# Editing a nanobody against an MmcQ/YjbR family protein

The target is an MmcQ/YjbR family DNA-binding protein from a Chloroflexota bacterium.

Target sequence: MGTEAAAALRERLSGDLRGWPFARRRNVFGNPALTVPGTLFAFFRADHLVVKASPAVRATLLTSPDVYEWVPEGSGMRSFGDWVAVPVAGRSDADLHAILDDAYQRATGFAPSSMDPPIDL

Starting nanobody, numbered sequentially: QVQLVESGGGSVQAGGSLRLSCAASGSTFGIVVMGWFRQAPGKEREGVAALDVETGETYYANSVKGRFTVSLDNAKNTVYLQMNSLKPEDTALYYCAALVAERVSGGEIEYYYYWGQGTQVTVSA

Co-folded model of the target and the binder:
């Protein structure tokens, strides 16, 4: 299911990126990922979405028995920062997108887009 | 290559206003997003405001909505941050940032981040 399936999941859930200013697609150590300036906020496996979740969303996600704190494979660590792994099975694309949106907002601080017009000074 | 130069930082009392400017120069044709990040001592850098250059759509951190306005002067390749009703918690080093689409060897488009040097904003109680 390798890298091709993970990249397809990223494309499906991130779309054209216009709603996430400064976001870009990147491969990090062979993992399809999403970055913003200075950090990455998500990476993708064929069957998991792995995100840096906000404290509130992380706590909620970890109440599900199939969600776990992500650590580098083979590390022996119990946790690695704020990273959580969320299985795709049993979750809608809308639910997965909402998890990505939280991670984006955690990483940048930006709220959902504003309709305010630009001011030309 | 794009160079970003901020100006307009300074010290002001709470409730005051400042306007930051970020002039872009160099290969500015490919700029797709411009915006502002800030970093206070001992804190992680956070987004403040962003503007999609093509659509004019703006984005703000919740902590600054209604107080700060990002805008673009296309003729001057300059993005502004108007900061009103400033609070002590707005004290930070403010950085201009750009996301730039660039054509690389082989004709593909790659995206790069560019940063300004930062301009200090200090808000006293």
């Amino acid at each position: 299911m390798g890298t091709e399936a993970a990249a397809a999941l990223r494309e499906r859930l991130s779309g054209d990126l216009r709603g996430w200013p400064f976001a870009r697609r990147r491969n990090v150590f062979g993992n399809p990922a999403l970055t913003v300036p200075g950090t990455l906020f998500a990476f993708f496996r064929a069957d998991h979405l792995v995100v840096k979740a906000s404290p509130a969303v992380r706590a909620t996600l970890l109440t599900s028995p199939d969600v776990y704190e992500w650590v580098p494979e083979g590390s022996g660590m119990r946790s690695f920062g704020d990273w959580v792994a969320v299985p795709v099975a049993g979750r809608s694309d809308a639910d997965l997108h909402a998890i990505l949106d939280d991670a984006y907002q955690r990483a940048t601080g930006f709220a959902p887009s504003s309709m305010d017009p630009p001011i030309d000074l | 290559q794009v160079q970003l130069v901020e100006s307009g930082g300074g010290s002001v009392q709470a409730g005051g206003s400042l306007r930051l400017s970020c002039a872009a120069s160099g290969s500015t044709f490919g700029i797709v997003v411009m915006g502002w990040f800030r970093q206070a001592p001992g804190k992680e850098r956070e987004g403040v405001a962003a503007l999609d250059v093509e659509t004019g759509e703006t984005y703000y951190a919740n902590s600054v909505k209604g107080r700060f306005t990002v805008s673009l002067d296309n003729a001057k390749n300059t993005v502004y941050l108007q900061m009103n009703s400033l609070k002590p918690e707005d004290t930070a080093l403010y950085y201009c940032a750009a996301l730039v689409a660039e054509r690389v060897s082989g004709g593909e488009i790659e995206y790069y981040y560019y940063w300004g040097q930062g301009t200090q904003v200090t808000v006293s109680a």

All structures and binding effects described here are computed predictions rather than measurements.

## 1. E57→L/T58→I

Q: What does E57→L/T58→I do in the binder's CDR2 loop?

A: It is expected to make little difference, so the starting design remains the current lead. L57 gives up glutamate's hydrogen bond to target S113 and rests against target P118, while I58 meets target I119. Binder D52, E54 and Y59 lose their polar links to target R18, which may offset the new hydrophobic contacts.

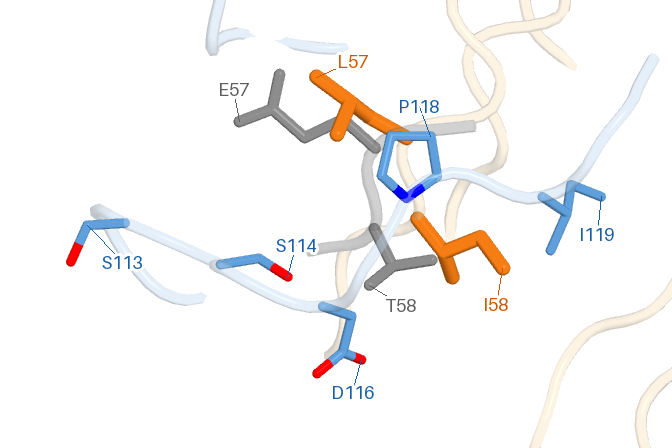
E57→L/T58→I near target S113, P118 and I119, with old side chains gray, new ones orange and target residues blue. These views use one predicted model apiece and draw its polar contacts as dashes; the text follows the consensus of the predictions, so the two can differ.

## 2. V33→H/Y112→I

Q: How does V33→H/Y112→I, in CDR1 and CDR3, fare?

A: This candidate is expected to help and becomes the current lead. H33 keeps valine's contact with target F22, reaches target P21 and hydrogen-bonds to the F22 backbone, which valine's side chain cannot do. Position 112 only grazes target R24 either way, and binder Y113 loses its hydrogen bonding to target T35. Histidine offers a plausible explanation, but neither edit is tested alone.

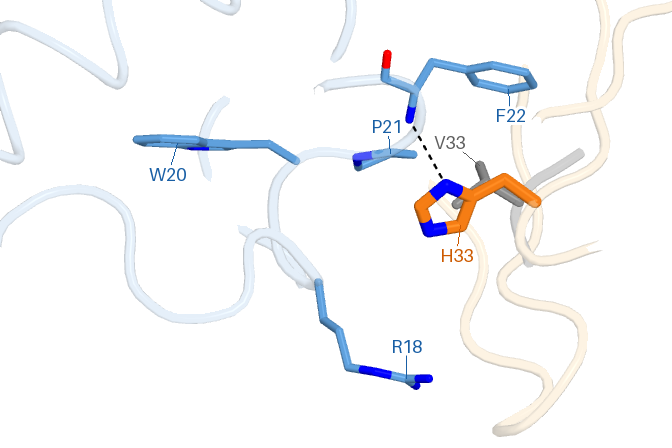
V33→H beside target P21 and F22.

## 3. Y59→I

Q: What follows from Y59→I in CDR2?

A: The edit is expected to hurt and is dropped. Tyrosine lies against target G19 and P21; isoleucine keeps P21 but exchanges G19 for target F110 and A111. A short, branched hydrocarbon may be a poor substitute for a ring with a polar tip.

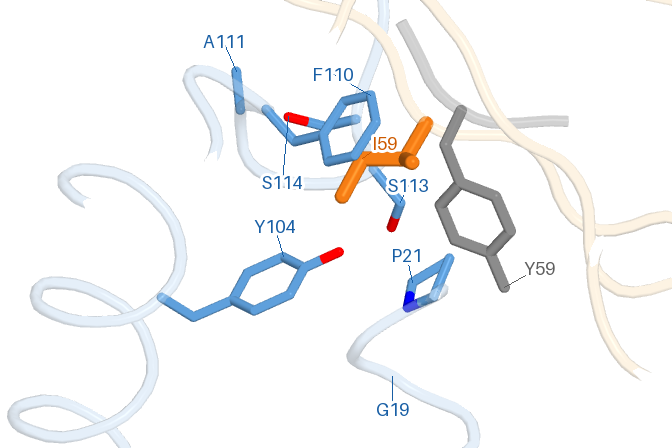
Y59→I among target G19, P21, F110 and A111.

## 4. Y113→R

Q: How does CDR3 respond to Y113→R?

A: It is expected to hurt greatly and is discarded. Tyrosine contacts target F22, R24, V36 and P37 and hydrogen-bonds to the F22 backbone. The candidate cannot be placed reliably on the target, so loss of the ring's fit is only an inferred cause.

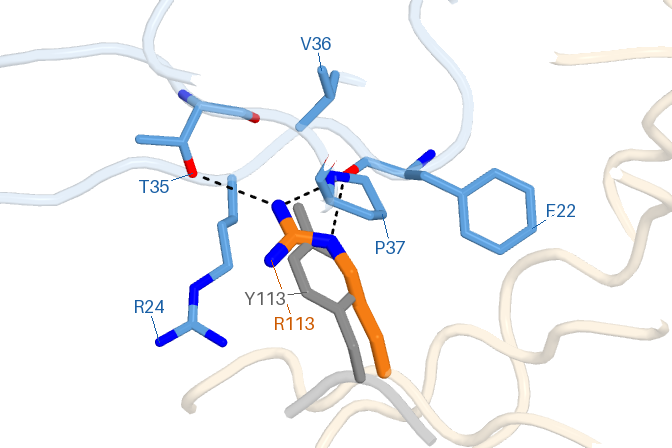
Y113→R near target F22, R24, V36 and P37.

## 5. Y59→R

Q: What about arginine in CDR2, with Y59→R?

A: The expected effect is neutral, and the current lead stays. Arginine retains target P21, hydrogen-bonds to the target backbone at G19 and A111, and forms a salt bridge with target D101. Its reach and polar end may compensate for the missing ring, though the added contacts bring no net gain.

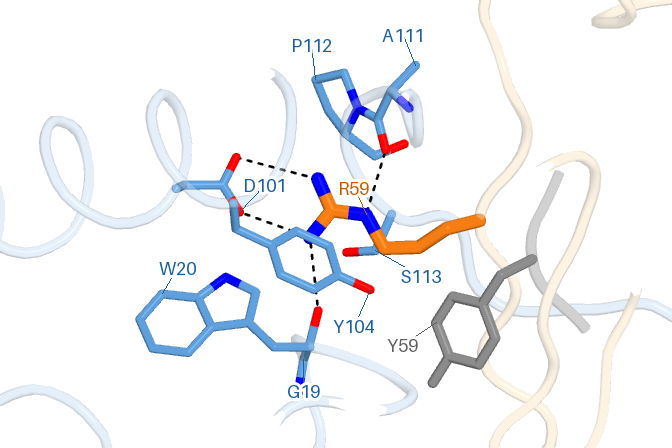
Y59→R with target G19, D101, Y104 and A111.

## 6. M34→L/L99→F

Q: What comes of M34→L/L99→F, in CDR1 and CDR3?

A: The pair is expected to hurt, so neither edit is kept. Position 34 hardly reaches target F22 before or after. F99 preserves leucine's contact with F22 and adds target R24, leaving the decline unexplained by the contacts.

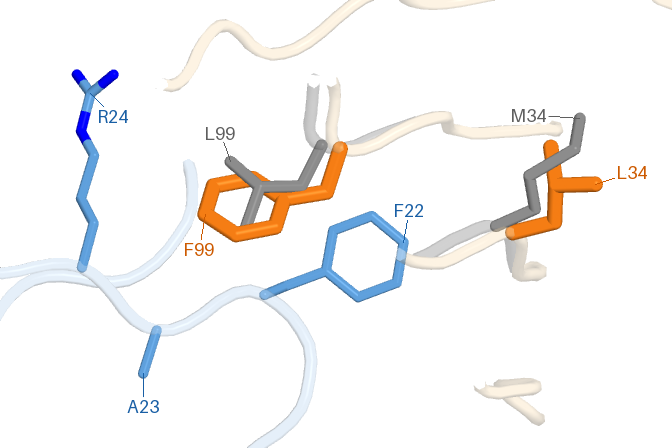
M34→L/L99→F beside target F22, A23 and R24.

## 7. Y59→L

Q: How does Y59→L compare with the current lead?

A: Leucine is expected to hurt, and tyrosine stays. L59 touches target P21 and F110 but loses target G19. As with isoleucine, hydrophobic packing alone seems insufficient here.

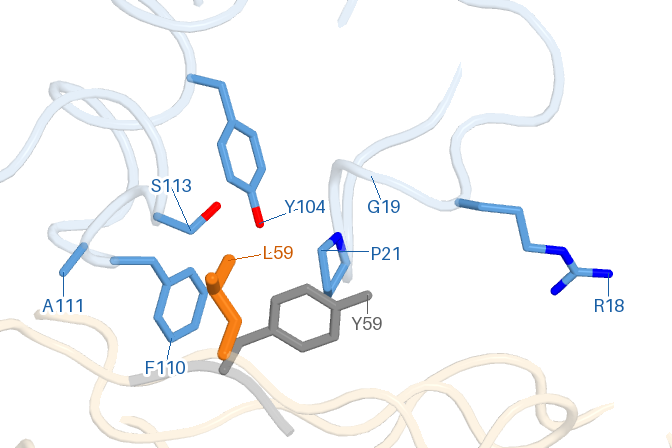
Y59→L near target G19, P21 and F110.

## 8. G35→E

Q: What does G35→E do in CDR1?

A: It is expected to hurt severely and is rejected. Glycine sits just within reach of target F22, and the candidate has no dependable bound model. There may be too little room for a side chain, particularly a charged one that needs water around it.

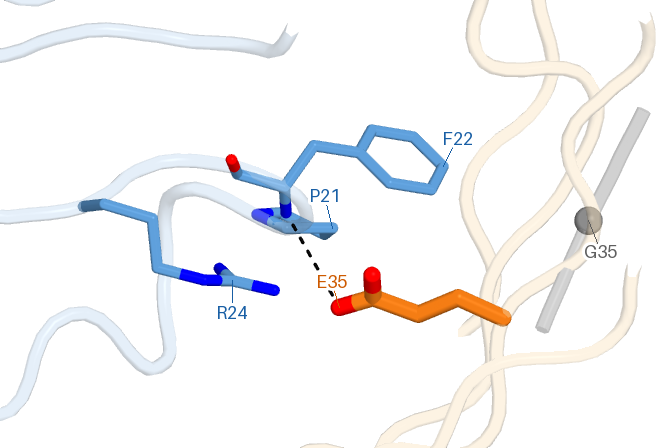
G35→E near target P21, F22 and R24.

## 9. A97→L

Q: What is the effect of A97→L in CDR3?

A: The edit is expected to help and joins the current lead. Both alanine and leucine contact target F22. With the partner unchanged, the likely benefit is that leucine fills more of the space beside the aromatic ring.

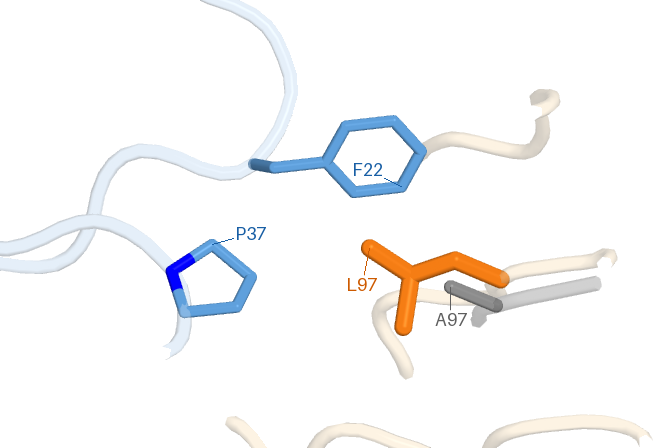
A97→L beside target F22 and P37.

## 10. D52→K/L99→Y

Q: How does D52→K/L99→Y, in CDR2 and CDR3, turn out?

A: It is expected to hurt badly and is set aside. Y99 keeps target F22 and hydrogen-bonds to the backbone of target A23, but both it and binder Y111 lose their packing against target R24. K52, like the aspartate, only skims target R18, but now shares its positive charge. Lost packing, repulsion or both could be responsible.

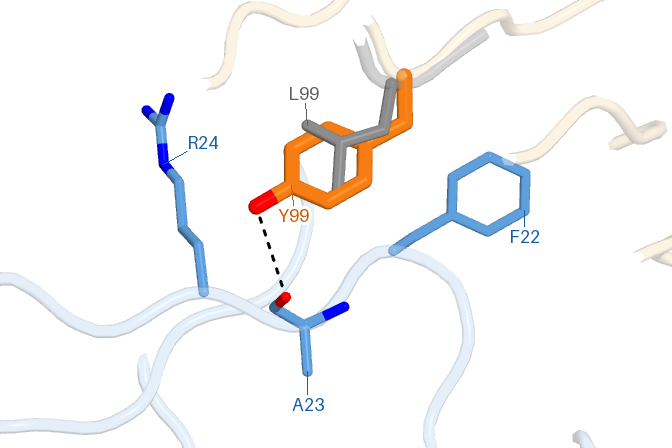
L99→Y with target F22, A23 and R24.

## 11. Y59→L

Q: What does Y59→L do now that the binder carries L97?

A: Again it is expected to hurt and is not kept. Leucine retains target P21 and S113 and adds target F110 and P112, but loses target G19. Binder Y111 also stops packing against target R24. The preference for tyrosine holds in both backgrounds.

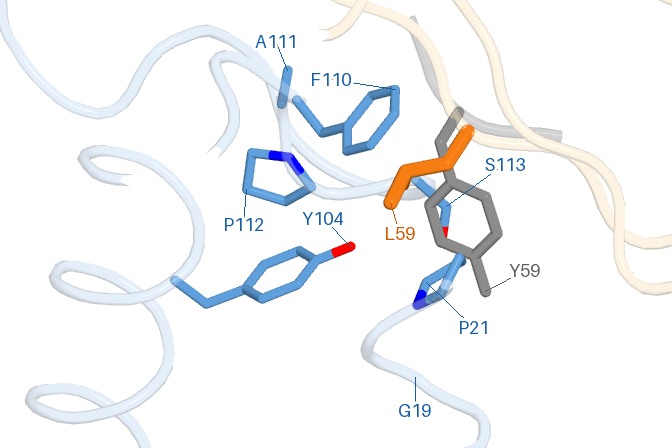
Y59→L among target P21, F110, P112 and S113.

## 12. G35→R

Q: How does a positive charge fare, with G35→R?

A: Arginine is expected to hurt greatly, so glycine remains. No trustworthy pose emerges to show what replaces glycine's faint contact with target F22. Since both charges fare poorly, bulk or charge burial seems more important than sign.

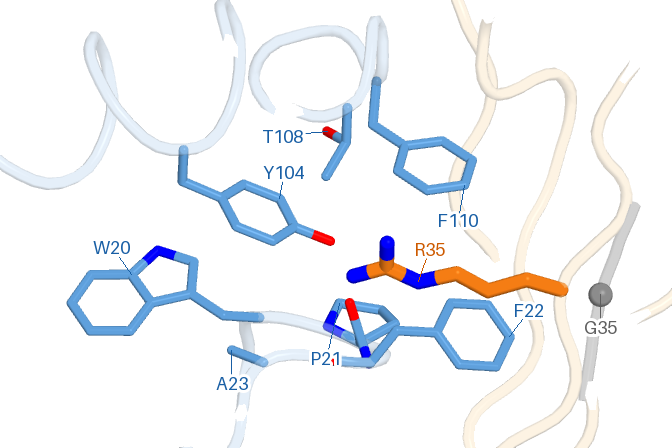
G35→R, overlaid on the earlier design's pose, near target P21, F22 and F110.

## 13. G35→E/Y59→H

Q: What happens with the combination G35→E/Y59→H?

A: It is expected to hurt severely and is dropped. Without a reliable pose, histidine's contacts cannot be compared with tyrosine's at target G19, P21 and S113. G35→E was very damaging alone, so this says little about H59.

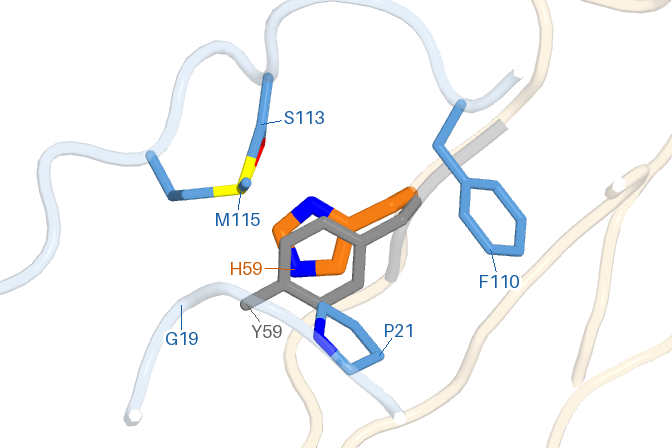
Y59→H, overlaid on the earlier design's pose, near target G19, P21 and S113.

## 14. L99→F/Y111→L

Q: What does L99→F/Y111→L do within CDR3?

A: These edits are expected to hurt, and the current lead stands. F99 adds target A23 to leucine's partners, F22 and R24. L111 keeps the backbone hydrogen bond to R24 but loses tyrosine's packing there, and binder E54 loses a salt bridge to target R18. A ring at 111 may suit arginine's flat end, although F99 could also contribute to the decline.

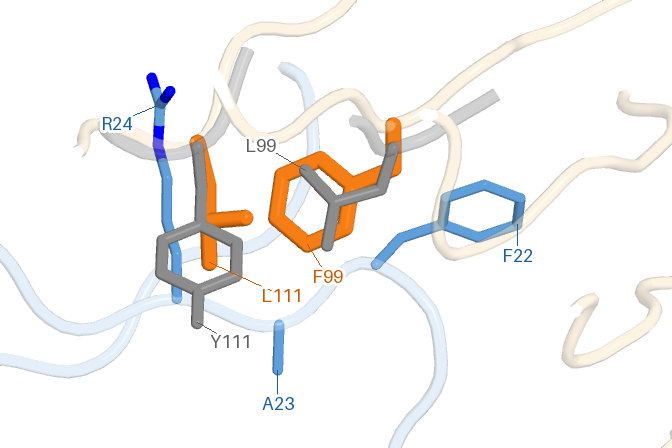
L99→F/Y111→L beside target F22, A23 and R24.

## 15. E57→K

Q: What follows from the CDR2 charge reversal E57→K?

A: It is expected to help, making this candidate the current lead. Glutamate only brushes target S113, and lysine lightly touches target S113, M115 and P118. Such weak contacts explain little, though a positive charge may suit a target segment that includes acidic D116.

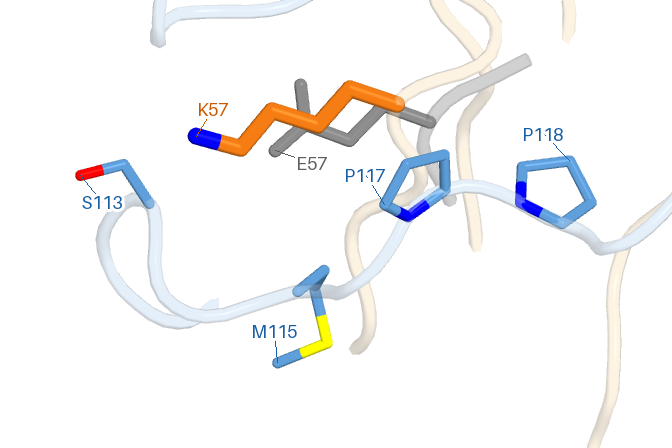
E57→K near target S113, M115 and P118.

## 16. H33→L/Y113→E

Q: How does the binder respond to H33→L/Y113→E?

A: The pair is expected to hurt greatly and is discarded. Both original rings lie against target F22 and hydrogen-bond to its backbone. The candidate has no credible pose; losing either ring could matter, and their effects cannot be separated.

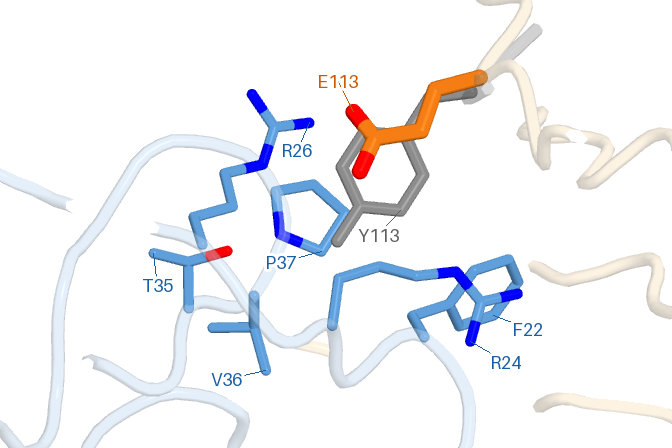
Y113→E near target F22, R24 and P37.

## 17. L97→A

Q: What happens when L97→A restores the starting residue?

A: The reversal is expected to hurt sharply, so leucine stays. Alanine still touches target F22, but binder L99 loses contact with target R24. Leucine's bulk may both fill space and support neighboring CDR3 residues.

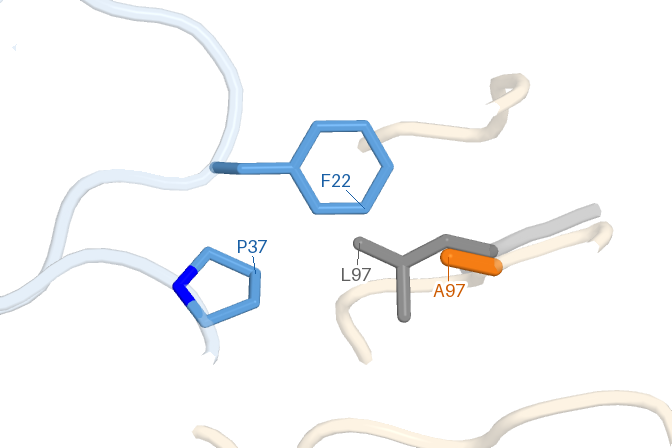
L97→A beside target F22 and P37.

## 18. L51→V/Y59→E

Q: What does L51→V/Y59→E do in CDR2?

A: It is expected to hurt and is not adopted. Position 51 has no consistent target contact either way, while E59 keeps target P21 and adds target S113. Losing the tyrosine ring may be costly, but an effect of V51 within the binder is also possible.

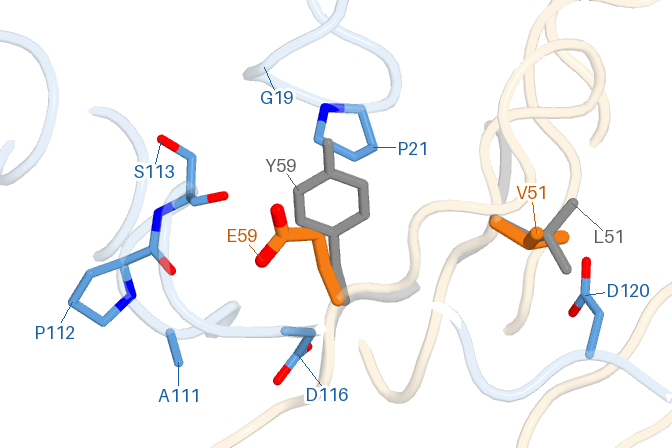
L51→V/Y59→E with target P21, S113 and D116.

## The resulting design

The best design is candidate 15, carrying V33→H/E57→K/A97→L/Y112→I. It is predicted to bind far better than the starting nanobody, with moderate confidence in the modelled interface.

Final sequence: QVQLVESGGGSVQAGGSLRLSCAASGSTFGIVHMGWFRQAPGKEREGVAALDVETGKTYYANSVKGRFTVSLDNAKNTVYLQMNSLKPEDTALYYCLALVAERVSGGEIEYIYYWGQGTQVTVSA

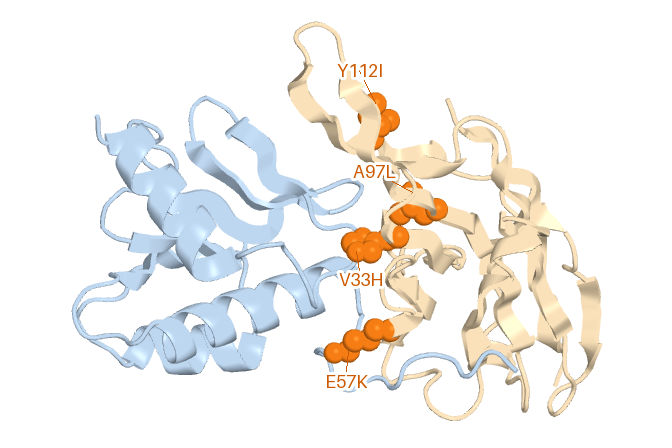
The final complex, with the target pale blue, the binder pale orange and side chains that differ from the start as orange spheres.

## What this target wants from a binder

The predictions favor a close, largely hydrophobic fit around target F22, supplied by binder H33, F37, A50, L97, L99 and Y113. Leucine is clearly preferred to alanine at 97. Rings that can hydrogen-bond to the target backbone appear to suit 33 and 113, though the evidence for H33 comes from paired edits. Binder L99 and Y111 cover target R24, while the untested framework residues G47 and Y60 make backbone hydrogen bonds to target T108 and A111.

In the binder's CDR2, the predictions favor lysine over glutamate at 57 and a long side chain with a polar tip, tyrosine or arginine, at 59. They argue against isoleucine or leucine at 59, charged replacements for G35 or Y113 and, less certainly because the edits came in pairs, aromatic residues at 99.